Side-chain replacements in a minibinder against a DUF3775 protein

The target is a DUF3775 domain-containing protein from Rhodobacterales.

Target sequence: MDIGADQVGEVILLAREMVEQFTGAEEQFDGLLEGMNEDELADLVALVWVGRGDFEAEEFEDARRTAMEQATIPTNEYLKGVDHLAEHLEAGLDAMGISPSDAEDSALEG

Starting binder: MARAVRELEDLLREAKATGDRLGIMMEVQMVLHKNRVPLTEEERRAREAIDPEDPADIPKLIANLEAVIARLRS

Predicted complex (target, then binder):
């Protein structure tokens, strides 16, 4: 997994802010993802798919490869259309053995 | 194979009902890859011709998905 746990934590926090309709949350979400490389964006999509149960945690590399093959589809626009994005990312981290609260705490420190 | 067909049929219904292209195209590829269903060269070229941001292209997405489903059922 190339994306940092703190980066995933930032996405989770912004996803919640977008649901709560905080001013500027969508622009911050778009900006955060714009700064990510293709590997990190693919990891983010793969975490969502693992969290939803579309792939098992052991299949994470298959999920990220599938997402990377679709790099021409804007990841930020896809993710903004995903219901319960924050919850899926948390479940994905959990399935990968990464504490979602630790990831979110790390994001708040950076 | 039967699972792949059911999942693709669900996505086809969603595409017809909502006209959503970005989400559907991403999820179709996920289903195909997960079930190890390669596209034919013709299907791949047809998919590449779809502009996911152009609403006028939803019929192309539907036709491509219908073609894949029909092939898997045959």
């Amino acid at each position: 997994m190339d994306i940092g746990a703190d980066q995933v934590g930032e996405v989770i926090l912004l996803a919640r802010e977008m649901v709560e309709q905080f001013t500027g949350a969508e622009e911050q979400f778009d900006g955060l993802l714009e700064g990510m490389n293709e590997d990190e964006l693919a990891d983010l999509v793969a975490l969502v798919w693992v969290g939803r149960g579309d792939f098992e945690a052991e299949e994470f590399e298959d999920a990220r490869r599938t997402a990377m093959e679709q790099a021409t589809i804007p990841t930020n626009e896809y993710l903004k259309g995903v219901d319960h994005l924050a919850e899926h990312l948390e479940a994905g981290l959990d399935a990968m053995g990464i504490s979602p609260s630790d990831a979110e705490d790390s994001a708040l420190e950076g | 194979m039967a699972r792949a067909v059911r999942e693709l049929e669900d996505l086809l219904r969603e595409a017809k009902a909502t006209g959503d292209r970005l989400g559907i195209m991403m999820e179709v590829q996920m289903v195909l890859h997960k079930n190890r269903v390669p596209l034919t060269e013709e299907e791949r070229r047809a998919r590449e011709a779809i502009d996911p941001e152009d609403p006028a292209d939803i019929p192309k997405l539907i036709a491509n998905l219908e073609a894949v489903i029909a092939r898997l059922r045959s």

None of these binders has been made or assayed; structures and outcomes alike are computed.

1. The binder bearing H33A is predicted to stick to the target far better than the starting design. H33, on the binder's second helix, hydrogen-bonds to target T66. Alanine gives up the bond but still rests against T66, which suggests that a compact side chain matters more here. This mutant becomes the template, the best design so far and the basis for further replacements.

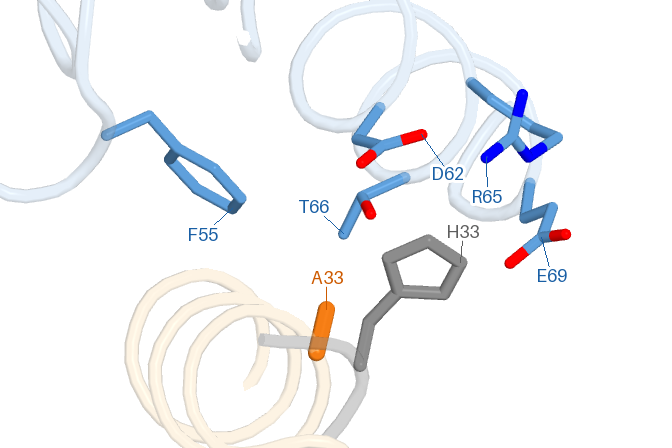
H33A, with the old side chain in gray, the new one in orange, and target F55, D62, R65, T66 and E69 in blue. The close-ups each come from a single predicted structure, whose polar contacts are dashed; a bond that most other predictions lack is treated as absent in the text.

2. Our model estimates that M25V greatly diminishes binding. On helix 2, methionine only grazes target I73, whereas valine sits against it. However, binder L22 loses its contacts with target I73, P74 and E77, a cost that probably outweighs the local gain. The template keeps M25.

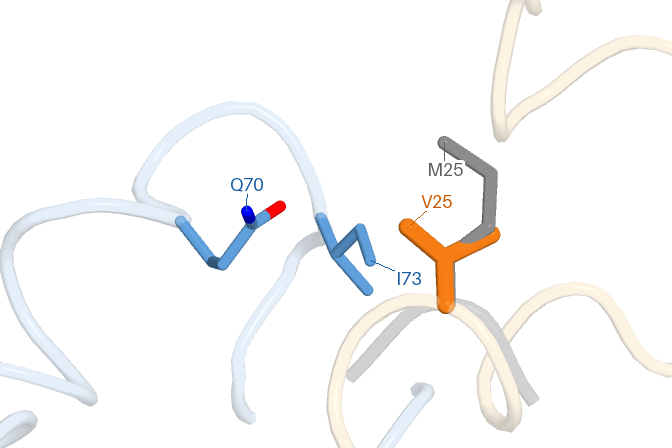
M25V beside target Q70 and I73.

3. Here L22I sharply raises predicted binding. This helix 2 residue lets go of target I73 but retains P74, E77 and Y78. Elsewhere, binder E53 gains contact with target P74, and binder E7 no longer lies near the similarly charged target D54. Moving the side chain's branch point may let the whole binder settle more comfortably. L22I joins H33A in the template.

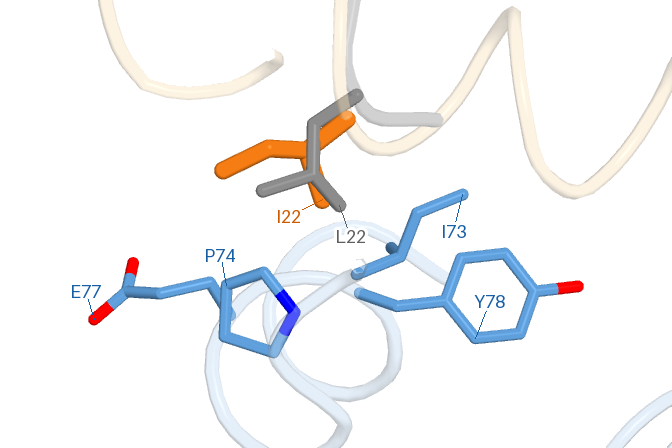
L22I with target I73, P74, E77 and Y78.

4. The A15L change seems to hurt modelled binding, and is dropped. Neither residue at this helix 1 position makes lasting contact with the target. Binder E53 loses touch with target P74, so the effect may be indirect, but the contacts do not show how it arises.

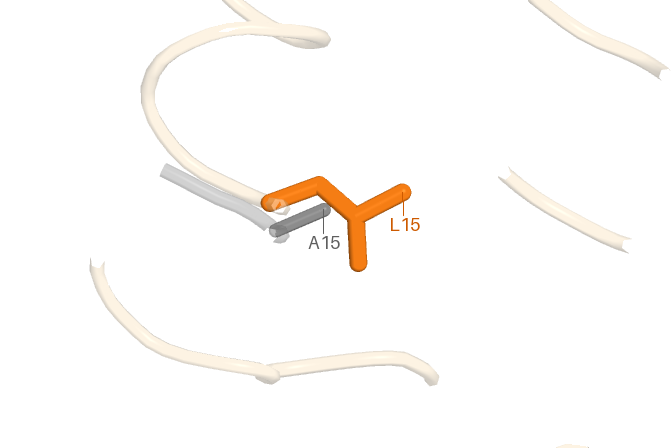
A15L, with no target residue near enough to draw.

5. With E27A, the binder is expected to hold the target far less well than the template does. E27, on helix 2, forms a salt bridge with target R52 and both leans on and hydrogen-bonds to target Y78. Alanine does none of this. Binder K34 also trades its salt bridge with target D54 for a backbone hydrogen bond. New hydrogen bonds from binder Q29 to target E69 and Q70 apparently cannot compensate, and E27 stays.

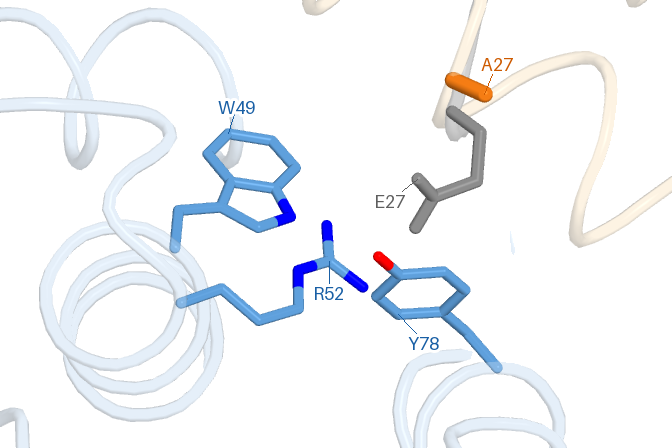
E27A facing target W49, R52 and Y78.

6. The calculation estimates that E27K severely diminishes binding. The mutant cannot be placed reliably on the target, so its contacts are unknown. Losing the carboxylate that pairs with target R52 and Y78 is a likely cause, as with alanine, and lysine would also bring a positive charge toward the arginine. The template is unchanged.

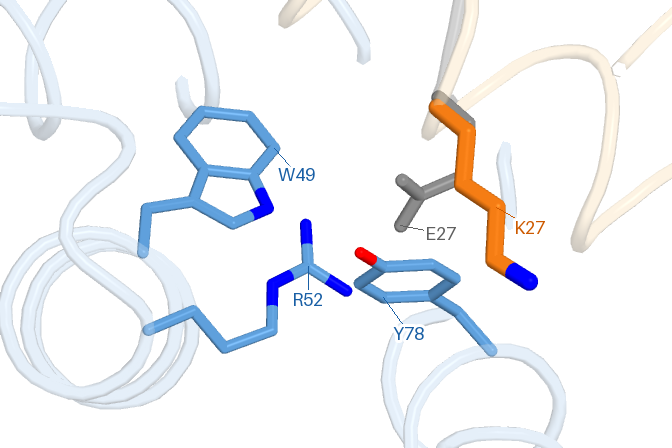
E27K laid onto the template's pose, near target W49, R52 and Y78.

7. Q29H keeps predicted binding about steady. On helix 2, glutamine lies against target Q70. Histidine also reaches target T66 and E69, hydrogen-bonding to E69 and to the T66 backbone. Meanwhile, binder I22 loses its packing with target P74, as does binder K34 with target D54. Gains and losses may cancel, and the replacement is not adopted.

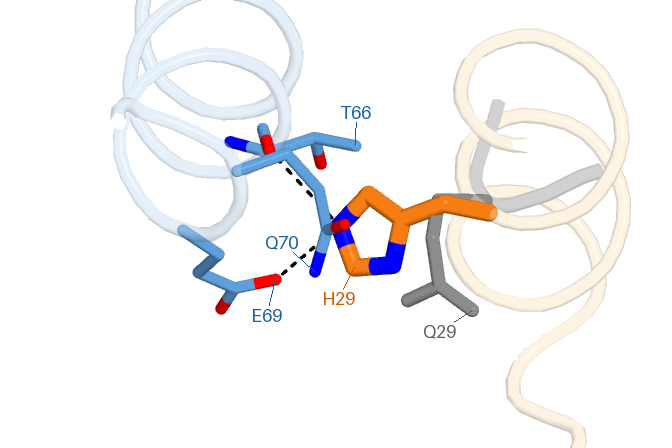
Q29H alongside target T66, E69 and Q70.

8. The M26L change appears to hurt in the model. Both side chains extend from helix 2 to target W49, Q70, I73 and Y78, so the contacts alone do not explain the loss. Leucine's branched shape may fit this largely hydrophobic patch less closely than flexible methionine, which is retained.

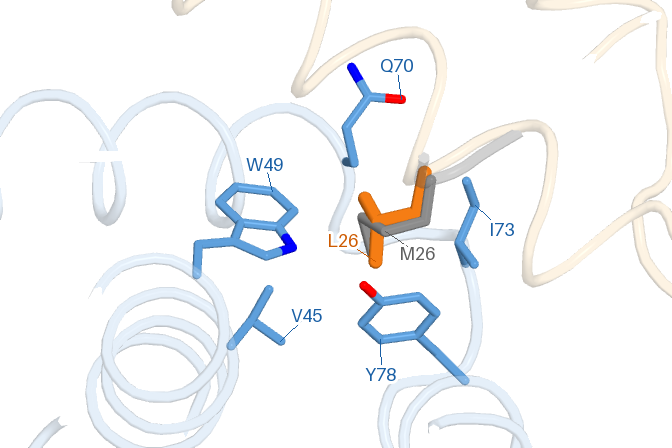
M26L among target V45, W49, Q70, I73 and Y78.

9. The binder bearing M30F is predicted to bind far worse than the template. M30, on helix 2, nestles against target W49, D54 and F55, while the mutant has no dependable modelled position. A rigid ring may be too bulky for a space that methionine can bend into. M30 stays.

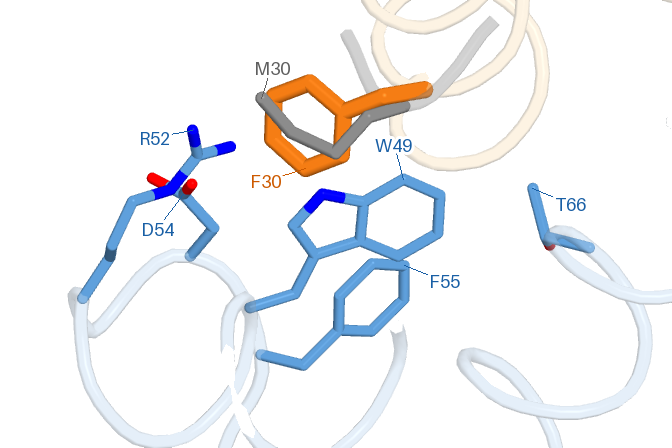
M30F superimposed on the template's pose, with target W49, R52, D54, F55 and T66.

10. Our model estimates that Q29A boosts binding. Alanine still touches target Q70, so the longer polar side chain seems dispensable, consistent with histidine's extra bonds bringing no net benefit. Alanine also favors helices and has no side-chain flexibility to lose on binding, either of which could contribute. The template now carries H33A+L22I+Q29A.

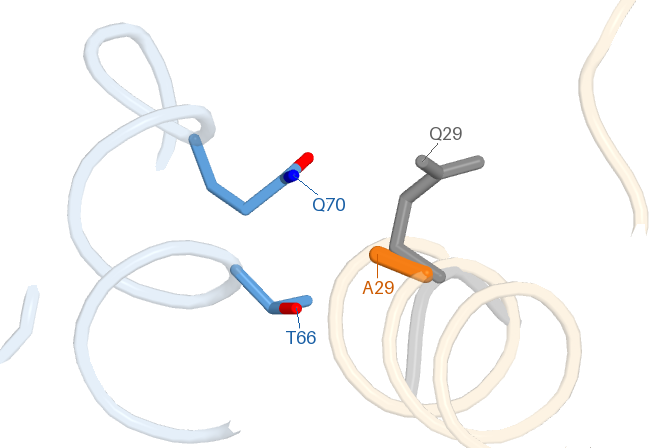
Q29A next to target T66 and Q70.

11. Here A33Y steeply lowers computed binding. Tyrosine keeps the contact with target T66, reaches F55 and hydrogen-bonds to D62. Binder M30 gains contact with target F55, and binder K34 bonds to the backbone of target D54, but binder E27 no longer rests on target Y78. As with histidine, a ring here may disturb the wider fit despite its added contacts. Alanine remains.

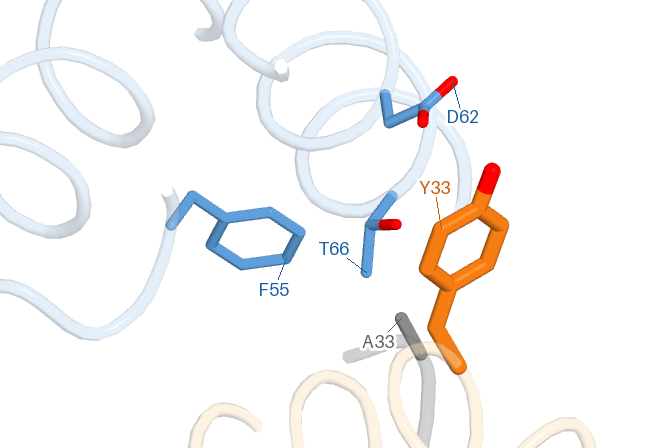
A33Y with target F55, D62 and T66.

12. The I22Y change seems to hurt badly in the prediction. Tyrosine picks up target I73 and keeps P74 and E77 but loses Y78, while binder E53 parts from target P74. The large ring probably upsets the seating that isoleucine allows, and it is not kept.

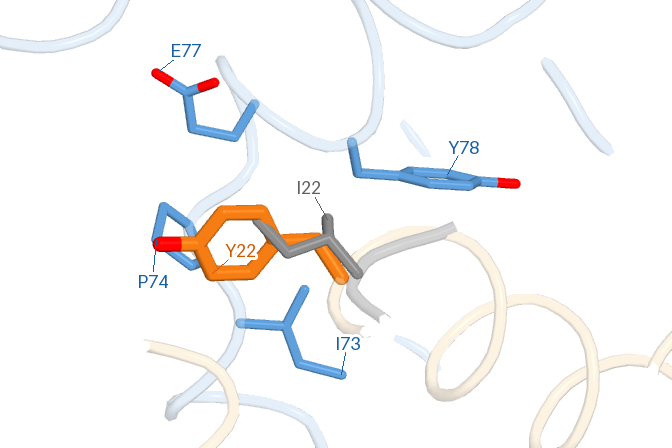
I22Y beside target I73, P74, E77 and Y78.

13. The K34R mutant is expected to stick about as well as the template. From helix 2, either residue lies against target D54 and F55 and forms a salt bridge with D54. A long, positively charged side chain appears to serve in either form. The template retains lysine.

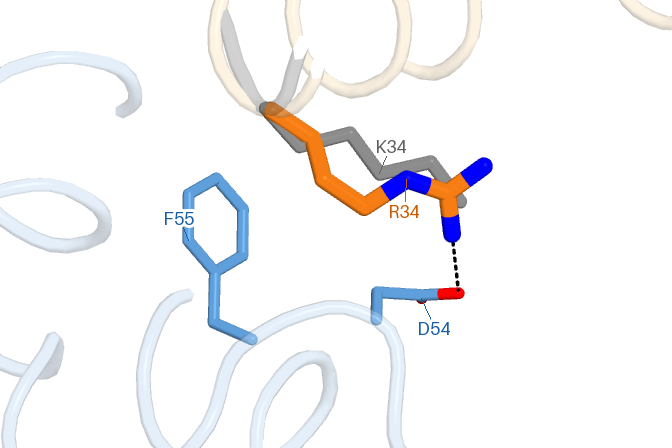
K34R facing target D54 and F55.

14. By the model's estimate, I22K greatly diminishes binding. Lysine touches target I73 and E77 but gives up P74 and Y78, and binder E53 again loses target P74. No salt bridge to target E77 appears, suggesting that hydrophobic fit counts for more here than an opposite charge. Isoleucine stays.

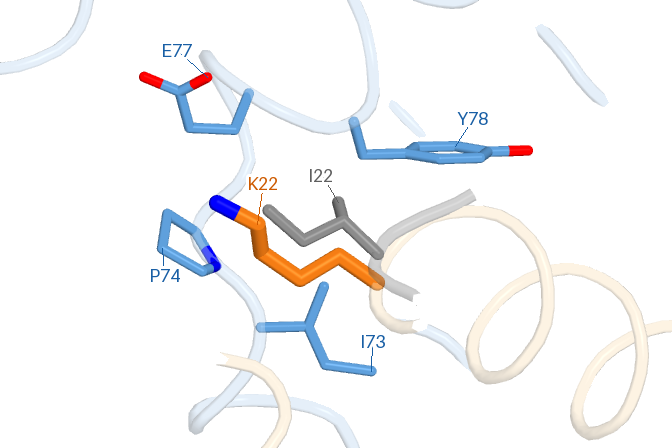
I22K near target I73, P74, E77 and Y78.

15. M26F leaves predicted binding roughly steady. Phenylalanine keeps methionine's partners and adds target V45 and T75, while binder I22 and M25 both gain contact with target I73. The patch seems to have room for a ring, though the contacts do not explain why wider coverage brings no advantage. The template keeps methionine.

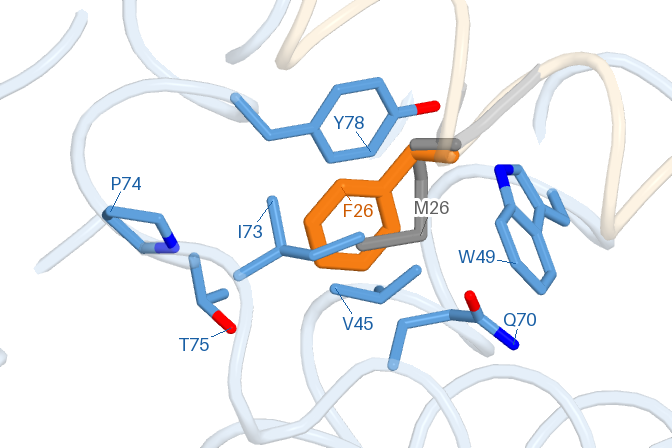
M26F among target V45, W49, Q70, I73, P74, T75 and Y78.

16. The R47Y change appears to hurt computed binding. Arginine reaches from helix 3 to hydrogen-bond with target Q70, whereas tyrosine only brushes that residue. The lost bond is the likely cost, and R47 is retained.

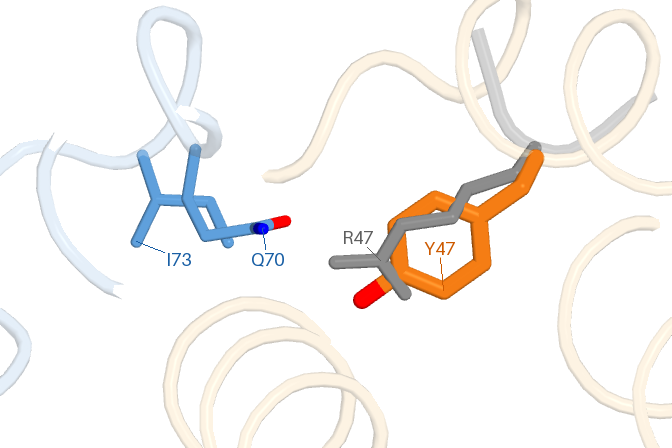
R47Y with target Q70 and I73.

The best design overall carries L22I+Q29A+H33A. Its interface is modelled with confidence, and it is predicted to bind far better than the start.

Final binder: MARAVRELEDLLREAKATGDRIGIMMEVAMVLAKNRVPLTEEERRAREAIDPEDPADIPKLIANLEAVIARLRS

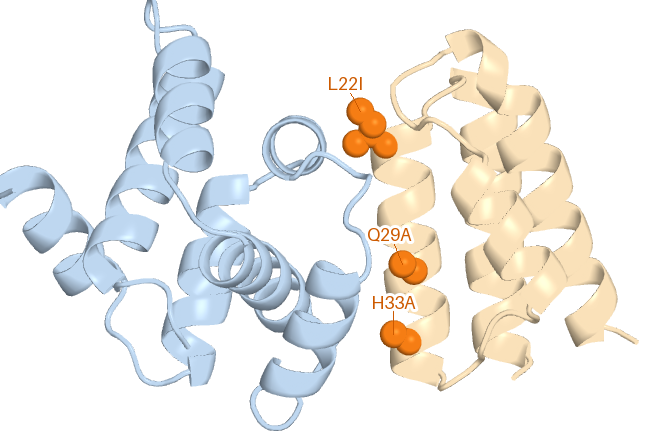
The final complex, with the target in pale blue, the binder in pale orange and the side chains that differ from the start as orange spheres.

Against this target, the predictions favor an interface carried mainly by binder helix 2. Its hydrophobic positions are selective about shape: isoleucine at 22 against target P74, E77 and Y78, methionine or phenylalanine at 26 against the patch around target W49, and methionine at 30 beside target W49 and D54. Alanine is preferred at 29 and 33, opposite target Q70 and T66. The favored polar partners are glutamate at 27 for target R52 and Y78, lysine or arginine at 34 for target D54, and arginine at 47 for target Q70.

The predictions argue most strongly against removing or reversing the charge at binder position 27, rings at 30 or 33, leucine, tyrosine or lysine at 22, and valine at 25. Leucine at 15 or 26 and tyrosine at 47 are also disfavored. Added contacts are a poor guide by themselves, since a replacement can gain partners locally while loosening the fit elsewhere.